Designing an antibody Fv against the LexA repressor

A phenylalanine sits among valine, alanine and tyrosine side chains on a helix of the alphaproteobacterial LexA repressor, with charged residues on either side. This helix, the end of a neighbouring one and some nearby loop residues form the site for our binder, an antibody Fv.

Target sequence: MLTPRQHEALVFLAAYTKRTGYSPSFGEIAEALELASKSNVHRLIKALEERGYIRRLPNRSRAIEILKKPQGQKEQS

Starting design: VH: QVQLVQSGAEVKKPGASVKLSCKASGYTFTLSSINWVRQAPGQGLEWIGRIIRVIDDTSYAQKFQGRATLTADESTSTAYMELSSLRSEDTAVYFCARRDLLSPRIILDYWGQGTLVTVSS VL: DIQMTQSPSSLSASVGDRVTITCRASQSIGRRLNWYQQKPGKAPKLLIYAASSLESGVPSRFSGSGSGTDFTLTISSLQPEDFATYYCQQSYSLPYTFGQGTKVEIK

The predicted pose of the binder on its target:
């Protein structure tokens, strides 16, 4: 369901937050994904938010909450 | 330092399954993915799949979908690959390799020593 | 799947020669191309990432270039320890795929 770039963004967000306890800046996301501009990062973050994978906390920098993971798929029940 | 140590060689008959292990040390296991790559004798490298433990995601090359199963145990920092319904063409050296999820590079920077799986009647 | 085609499949060269290996992708992969070196009985070792970036600890005689579909690995002055097989690998999309390899032999 996620595009490859959206998936990469989610992976980086999860790993970075696991290591540090806080979210990466958009500049750090751009660097990690080798994107030329922050506008590409804004699009990726918006797409993840619209699809319910993350939530941006208002008025807080570095405050992206991961709401769900893309289930790599095994039958669960 | 970063190290991936793989399980020993296996000899299997056609139709059997094999489960290979890859024990990681020297880094925080969940901050990397583990990729599996094989190499048949005298042939090139073939990517099988990867597991990204921090988001519980697995991906497989279509050729291996339904036959390969990738799992990991965070408590022992060990990744596993199971390959079922073995055939002679599955004879290969199987490598595990890691990718650092915090790196901007999509590279396989550390590799295990490889495990030879021989499938013969 | 993105097919990666290397040329040549093998070559022989003398110490000191400039060696060039090419890799072509079946569709554009941007700069998402890595080069690995593999010696017999060993795991592959990363040389070049992102088409042209040299991995730490890799001698400066190795260089990479290209983008899109056509890529080149160059060894500016071949050394005896460079006897190996070289693989390109695209990291643009799953499944990741490797070229078939180029075996470099020292005369």
């Amino acid at each position: 369901m996620l595009t490859p770039r959206q998936h990469e963004a989610l992976v980086f967000l999860a790993a970075y937050t696991k290591r540090t306890g806080y979210s990466p800046s958009f500049g750090e996301i751009a660097e990690a994904l080798e994107l030329a501009s922050k506008s590409n990062v804004h699009r990726l973050i918006k797409a993840l938010e619209e699809r319910g994978y993350i939530r941006r906390l208002p008025n807080r920098s570095r405050a992206i909450e991961i709401l769900k993971k893309p289930q790599g798929q095994k039958e669960q029940s | 330092q970063v190290q991936l140590v793989q399980s020993g060689a296996e000899v299997k008959k056609p139709g059997a399954s094999v489960k290979l292990s890859c024990k990681a040390s020297g880094y925080t296991f969940t901050l990397s993915s583990i990729n599996w790559v094989r190499q048949a004798p005298g042939q090139g490298l073939e990517w099988i799949g990867r597991i990204i433990r921090v988001i519980d995601d697995t991906s497989y090359a279509q050729k291996f979908q339904g036959r390969a199963t990738l799992t990991a145990d965070e408590s022992t920092s060990t990744a596993y690959m199971e390959l079922s319904s073995l055939r002679s063409e599955d004879t290969a050296v199987y490598f595990c390799a890691r990718r650092d999820l915090l790196s901007p590079r999509i590279i396989l920077d550390y590799w295990g020593q490889g495990t030879l799986v021989t499938v013969s009647s | 799947d993105i097919q990666m085609t290397q040329s040549p499949s093998s070559l022989s060269a003398s110490v000191g020669d400039r060696v060039t290996i090419t890799c072509r992708a079946s569709q554009s992969i941007g700069r998402r191309l890595n080069w690995y070196q593999q010696k017999p009985g060993k795991a592959p070792k990363l040389l070049i990432y992102a088409a042209s970036s040299l991995e730490s600890g890799v001698p400066s005689r190795f260089s990479g270039s290209g983008s899109g579909t056509d890529f080149t690995l160059t060894i500016s002055s071949l050394q005896p320890e460079d006897f190996a097989t070289y693989y390109c690998q695209q990291s643009y999309s799953l499944p990741y795929t490797f070229g078939q390899g180029t075996k470099v032999e020292i005369k």

Nothing here has been measured: every structure and every effect on binding is a model's prediction. Binder residues are marked heavy or light, and all others belong to the target. Numbering runs sequentially along each chain and follows no antibody scheme. Each trial is compared with the reference, the best design so far.

Problem: Does heavy V54M make the binder stick better to the target? This CDR-H2 valine rests against target A14 and K18, and its backbone hydrogen-bonds to K69.

Solution: No, predicted binding is far worse, and the valine stays. The variant cannot be placed reliably on the target, so its contacts are unknown. Perhaps the long methionine does not fit a space suited to a short, branched side chain.

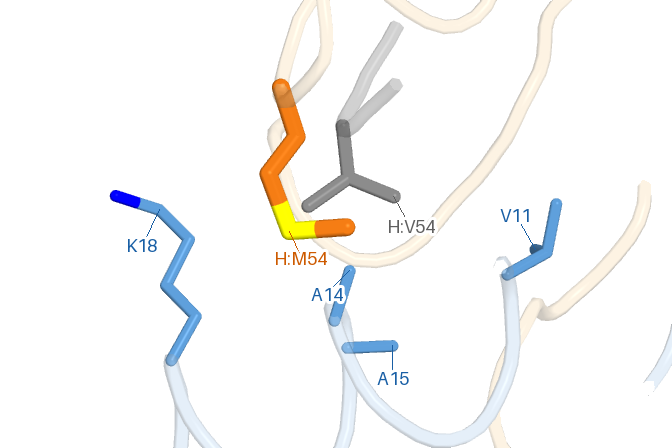
Heavy V54M, with the old side chain in gray, the new one in orange, and target V11, A14, A15 and K18 in blue. Dashes in these pictures mark polar contacts in a single prediction; a bond that most other predictions lack is treated as absent in the text.

Problem: Heavy L102, in CDR-H3, nestles among target F12, A15, Y16 and R19. Evaluate heavy L102F: better binder, worse binder, or equivalent?

Solution: A far worse binder, by prediction, so the leucine is kept. No trustworthy complex emerges. Aromatic neighbours might seem to invite another ring, but there may be no room for one.

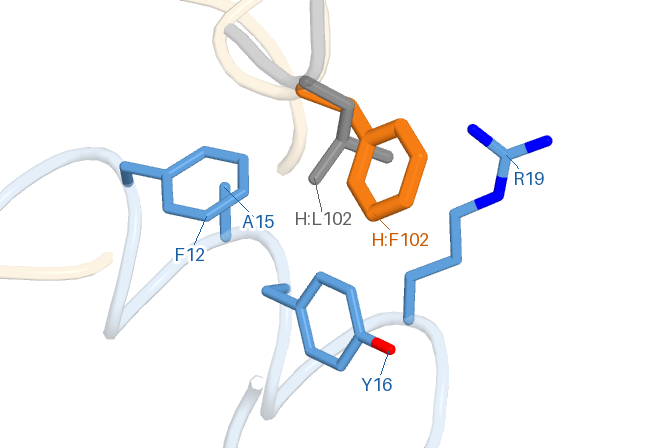
Heavy L102F beside target F12, A15, Y16 and R19.

Problem: Good or bad for binding: light L94F? This CDR-L3 leucine has no lasting contact with the target.

Solution: Good, in the model, and the variant becomes the reference. The phenylalanine only grazes target H7. Elsewhere, heavy D56 settles against K69 and heavy D57 against P70, while heavy I55 loses H7 and V11. The benefit may come from a small reseating of the interface, since the ring's own contact explains little.

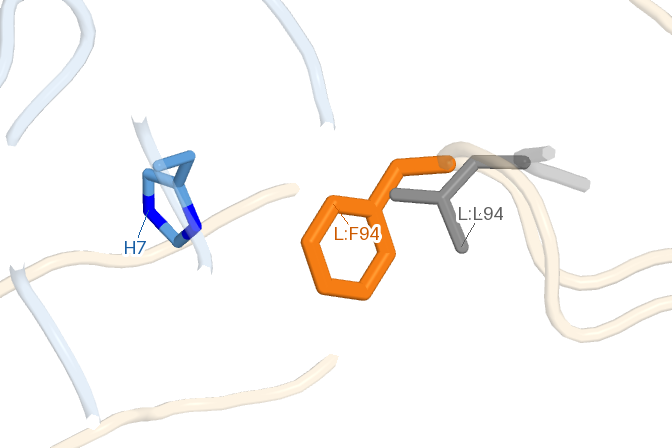
Light L94F beside target H7.

Problem: Heavy P104 lies against target A32 and E34, and light Y92 brushes P4. Do heavy P104D and light Y92W together tighten binding?

Solution: No, they are predicted to weaken it, and both are dropped. The aspartate still meets A32 but brings a negative charge close to E34, while the tryptophan only skims P4 and R5. Repulsion is a plausible cause, though this trial cannot separate the substitutions.

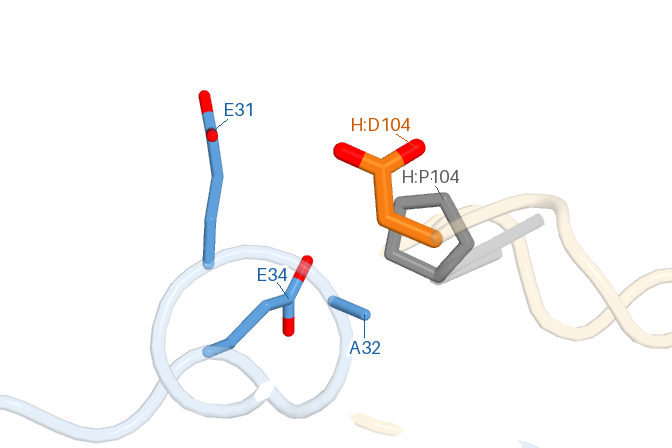
Heavy P104D beside target E31, A32 and E34.

Problem: Evaluate heavy L102I, which replaces the leucine touching target F12, A15, Y16 and R19 with its isomer: better, worse, or equivalent?

Solution: Far worse in the prediction, and the leucine remains. The model finds no dependable binding arrangement. Isoleucine is as large and as nonpolar as leucine but branches nearer the backbone. Together with the phenylalanine result, this suggests that the patch selects for shape.

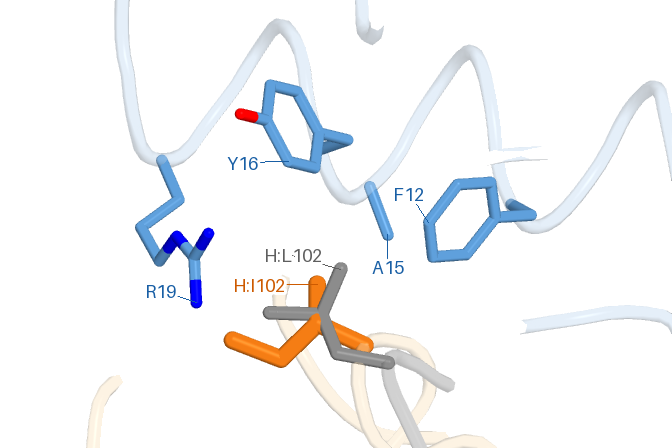
Heavy L102I beside target F12, A15, Y16 and R19.

Problem: Good or bad for binding: heavy L31E with light Y96R? The CDR-H1 leucine leans on target A15, K18 and R19, and the CDR-L3 tyrosine just reaches E8.

Solution: Bad, by a large predicted margin, so neither is kept. The glutamate touches only R19, and heavy T30 now meets K18. The arginine makes no stable contact, despite the opposite charge on E8. Lost nonpolar packing or a poorly accommodated arginine could be responsible, and the pair alone cannot tell us which.

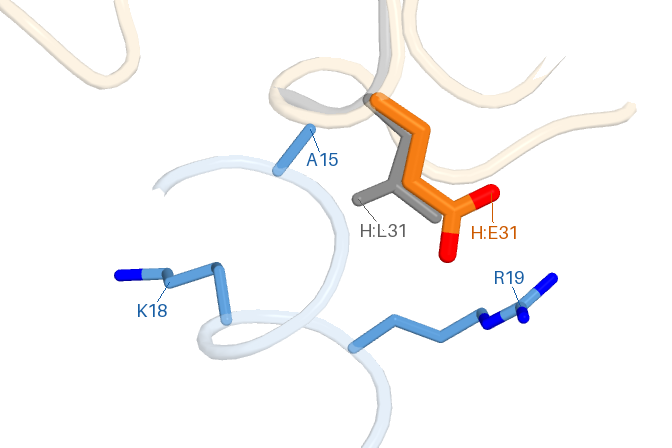
Heavy L31E beside target A15, K18 and R19.

Problem: Does heavy L31F improve the binder's grip? It puts a ring in place of the same leucine on target A15, K18 and R19.

Solution: No, computed binding is far worse, and the reference stands. The variant has no reliable placement from which to read contacts. A broad, rigid ring may be too bulky to lie along this part of the helix.

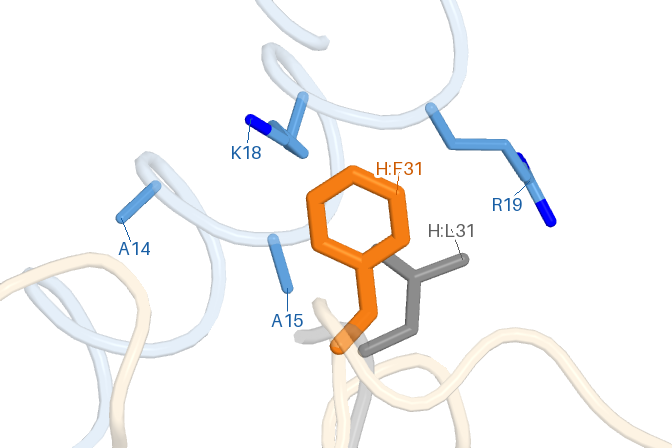
Heavy L31F, laid onto the earlier design's pose, beside target A14, A15, K18 and R19.

Problem: Heavy D57 hydrogen-bonds to target H7 and rests on P70, while light Y96 grazes E8. Evaluate heavy D57N with light Y96F: better, worse, or equivalent?

Solution: A worse binder, as modelled, and the pair is set aside. The asparagine keeps the bond to H7 and adds hydrogen bonds to the backbone of P70 and Q71, while the phenylalanine has no persistent contact. Losing the aspartate's charge or the tyrosine's hydroxyl may matter, but the contacts give no clear explanation.

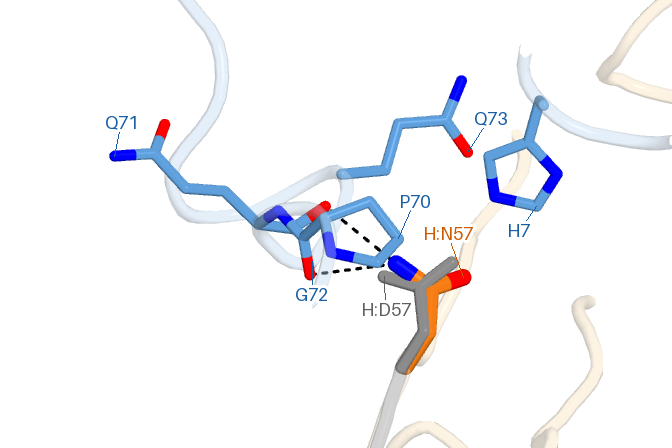
Heavy D57N beside target H7, P70, Q71, G72 and Q73.

Problem: Good or bad for binding: heavy I51S, at a CDR-H2 position that does not consistently touch the target?

Solution: Neither good nor bad, the model predicts, and the reference is unchanged. The serine also stays clear of the target, and heavy L101 loses its contact with A15. This side chain probably contributes little to recognition directly.

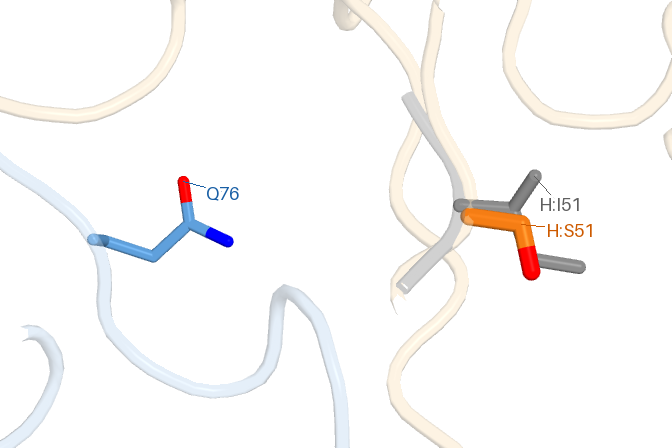
Heavy I51S with target Q76.

Problem: Does heavy P104G help the binder stick? It removes the CDR-H3 proline ring that sits against target A32 and E34.

Solution: No, predicted binding stays roughly where it was, and the proline is retained. The binder shifts, and the glycine forms a backbone-to-backbone hydrogen bond with A32. Heavy I55 regains V11 while heavy L102 loses F12, so gains and losses may cancel.

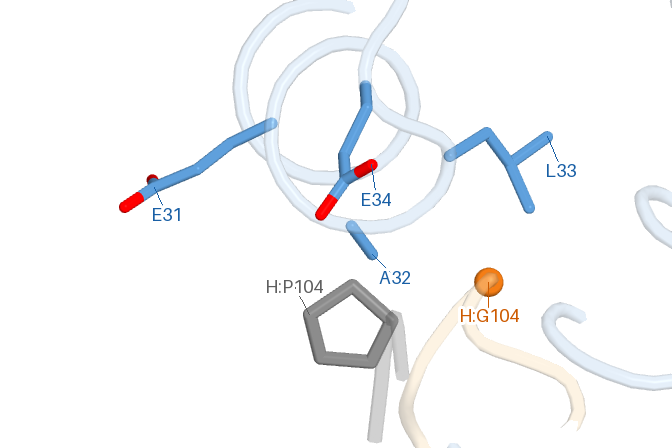
Heavy P104G beside target E31, A32, L33 and E34.

Problem: Heavy I107, in CDR-H3, has no regular contact with the target, and light S93 sits against P4. Evaluate heavy I107G with light S93G: better, worse, or equivalent?

Solution: A better binder, by prediction, and both substitutions enter the reference. Neither glycine holds a contact of its own. However, heavy R105 now lies against target E34 and forms a salt bridge with it, while heavy P104 trades E34 for E8. Smaller, more flexible residues may let the loops settle differently, though neither substitution can be credited alone.

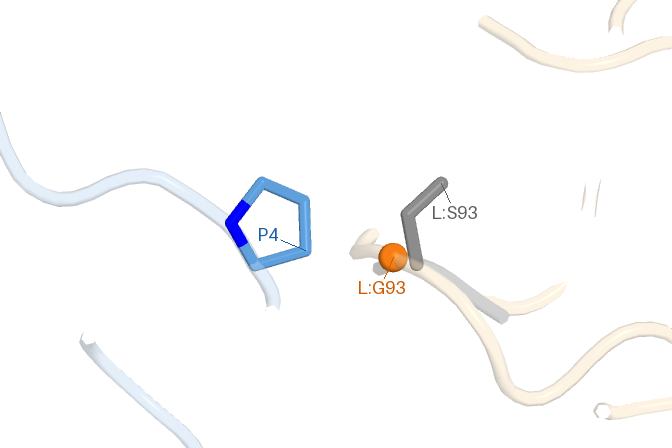
Light S93G beside target P4.

Problem: Good or bad for binding: heavy D57E? The aspartate has a hydrogen bond to target H7 and touches P70.

Solution: Neither, in the model, so the aspartate stays. Glutamate preserves both contacts and also leans on H7, while light Y92 comes away from P4. The position seems to tolerate a longer acid.

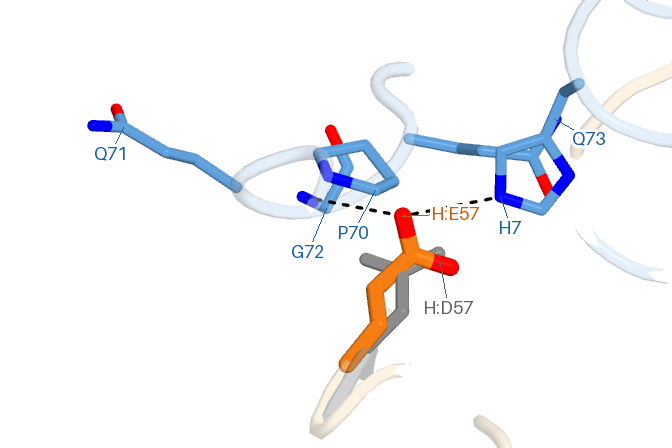
Heavy D57E beside target H7, P70, Q71, G72 and Q73.

Problem: Heavy L31 covers target A15, K18 and R19, and in this reference light Y92 rests on P4. Do heavy L31G and light Y92L make the binder stick better?

Solution: No, they make predicted binding worse and are discarded. The glycine loses the leucine's contacts, heavy T30 picks up K18, and light L92 only brushes P4. Packing thins at both positions, so either could account for the decline.

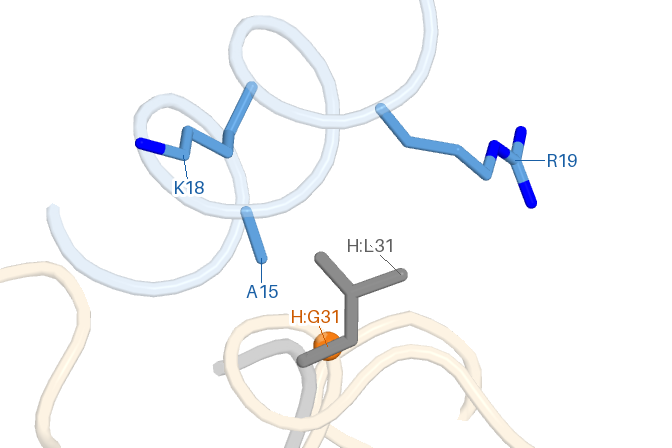
Heavy L31G beside target A15, K18 and R19.

Problem: Heavy R99 forms a salt bridge with target E8. Evaluate heavy R99L: better binder, worse binder, or equivalent?

Solution: Equivalent, as computed, and the arginine is kept. The leucine does not engage the target, light R32 loses its salt bridge to E34, and light Y92 lifts off P4. New hydrogen bonds, from heavy R50 to H7 and from the light Y92 backbone to R5, may compensate.

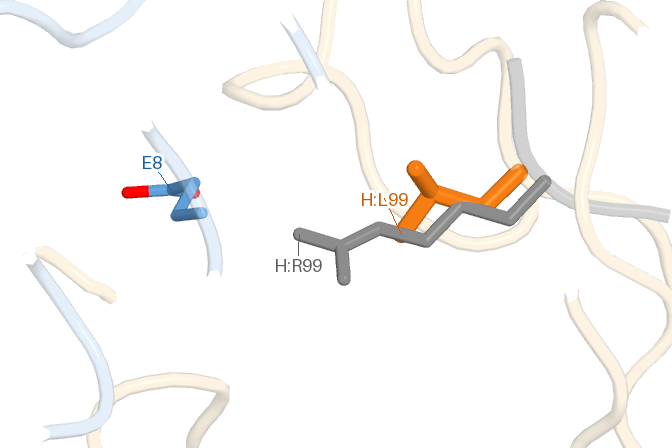
Heavy R99L beside target E8.

Problem: Good or bad for binding: heavy L31E on its own? The leucine still contacts target A15, K18 and R19.

Solution: Neither good nor bad in the prediction, and the reference holds. The glutamate lies along R19 and forms a salt bridge with it, while heavy T30 meets K18, which may offset the lost packing. This casts suspicion on light Y96R in the earlier pair, although the reference has since changed and that variant lacks the salt bridge.

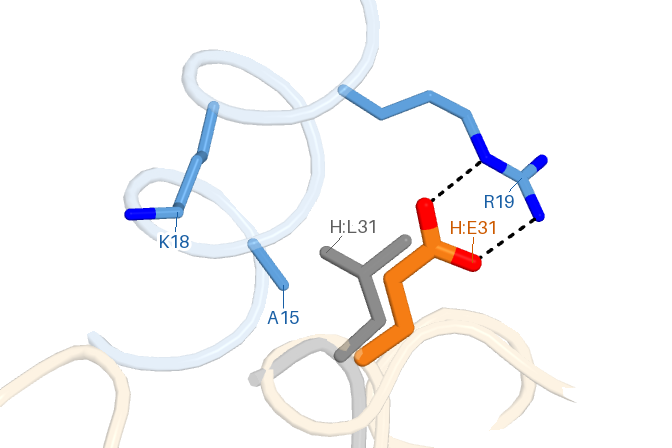
Heavy L31E beside target A15, K18 and R19.

Problem: Does light I29V strengthen binding? This CDR-L1 isoleucine makes no sustained contact with the target.

Solution: No, modelled binding is about the same, and the substitution is not adopted. The valine is likewise out of contact, and light R32 loses a hydrogen bond to the backbone of target L33, apparently at little cost.

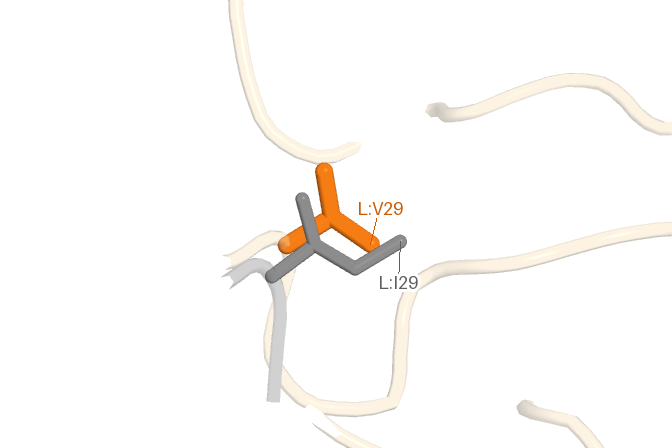
Light I29V, with no target residue near enough to be drawn.

The best design carries light L94F, light S93G and heavy I107G. It is predicted to bind far better than the starting design, and its interface is modelled with confidence.

Final design: VH: QVQLVQSGAEVKKPGASVKLSCKASGYTFTLSSINWVRQAPGQGLEWIGRIIRVIDDTSYAQKFQGRATLTADESTSTAYMELSSLRSEDTAVYFCARRDLLSPRIGLDYWGQGTLVTVSS VL: DIQMTQSPSSLSASVGDRVTITCRASQSIGRRLNWYQQKPGKAPKLLIYAASSLESGVPSRFSGSGSGTDFTLTISSLQPEDFATYYCQQSYGFPYTFGQGTKVEIK

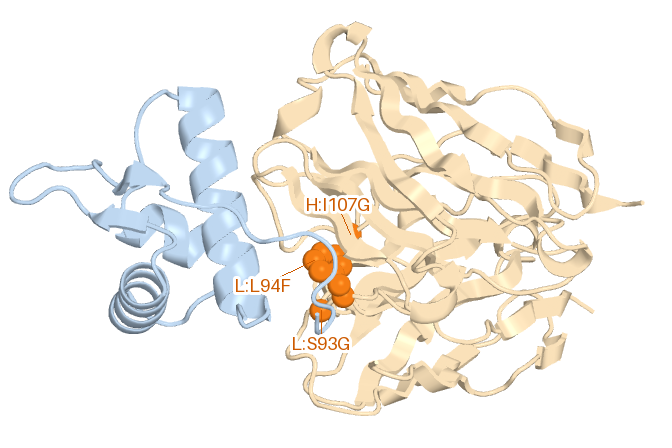
The whole final complex, with the target in pale blue, the binder in pale orange, and side chains that differ from the start as orange spheres.

Against this target, the predictions favor closely fitted aliphatic side chains along the helix from V11 to R19. Keep leucine at heavy 102, against F12, A15, Y16 and R19, and valine at heavy 54, against A14 and K18. Heavy 31 suits leucine, or a glutamate that pairs with R19. Heavy I52, heavy I55 and heavy L101 complete the nonpolar surface around V11, though no trial varies them.

Around this core, the modelled interface pairs heavy D56 with K69, an acid at heavy 57 with H7, and arginines at heavy 99, heavy 105 and light 32 with the acidic patch of E8 and E34. Of these arginines, heavy R99 appears replaceable. The predictions also favor phenylalanine at light 94 and the glycines at heavy 107 and light 93 taken together, seemingly through their effects on other contacts.

Avoid phenylalanine at heavy 31 or heavy 102, isoleucine at heavy 102 and methionine at heavy 54. An acid at heavy 104, glycine at heavy 31, asparagine at heavy 57 and replacements for light Y92 or light Y96 also call for caution, although the evidence against them comes only from paired substitutions.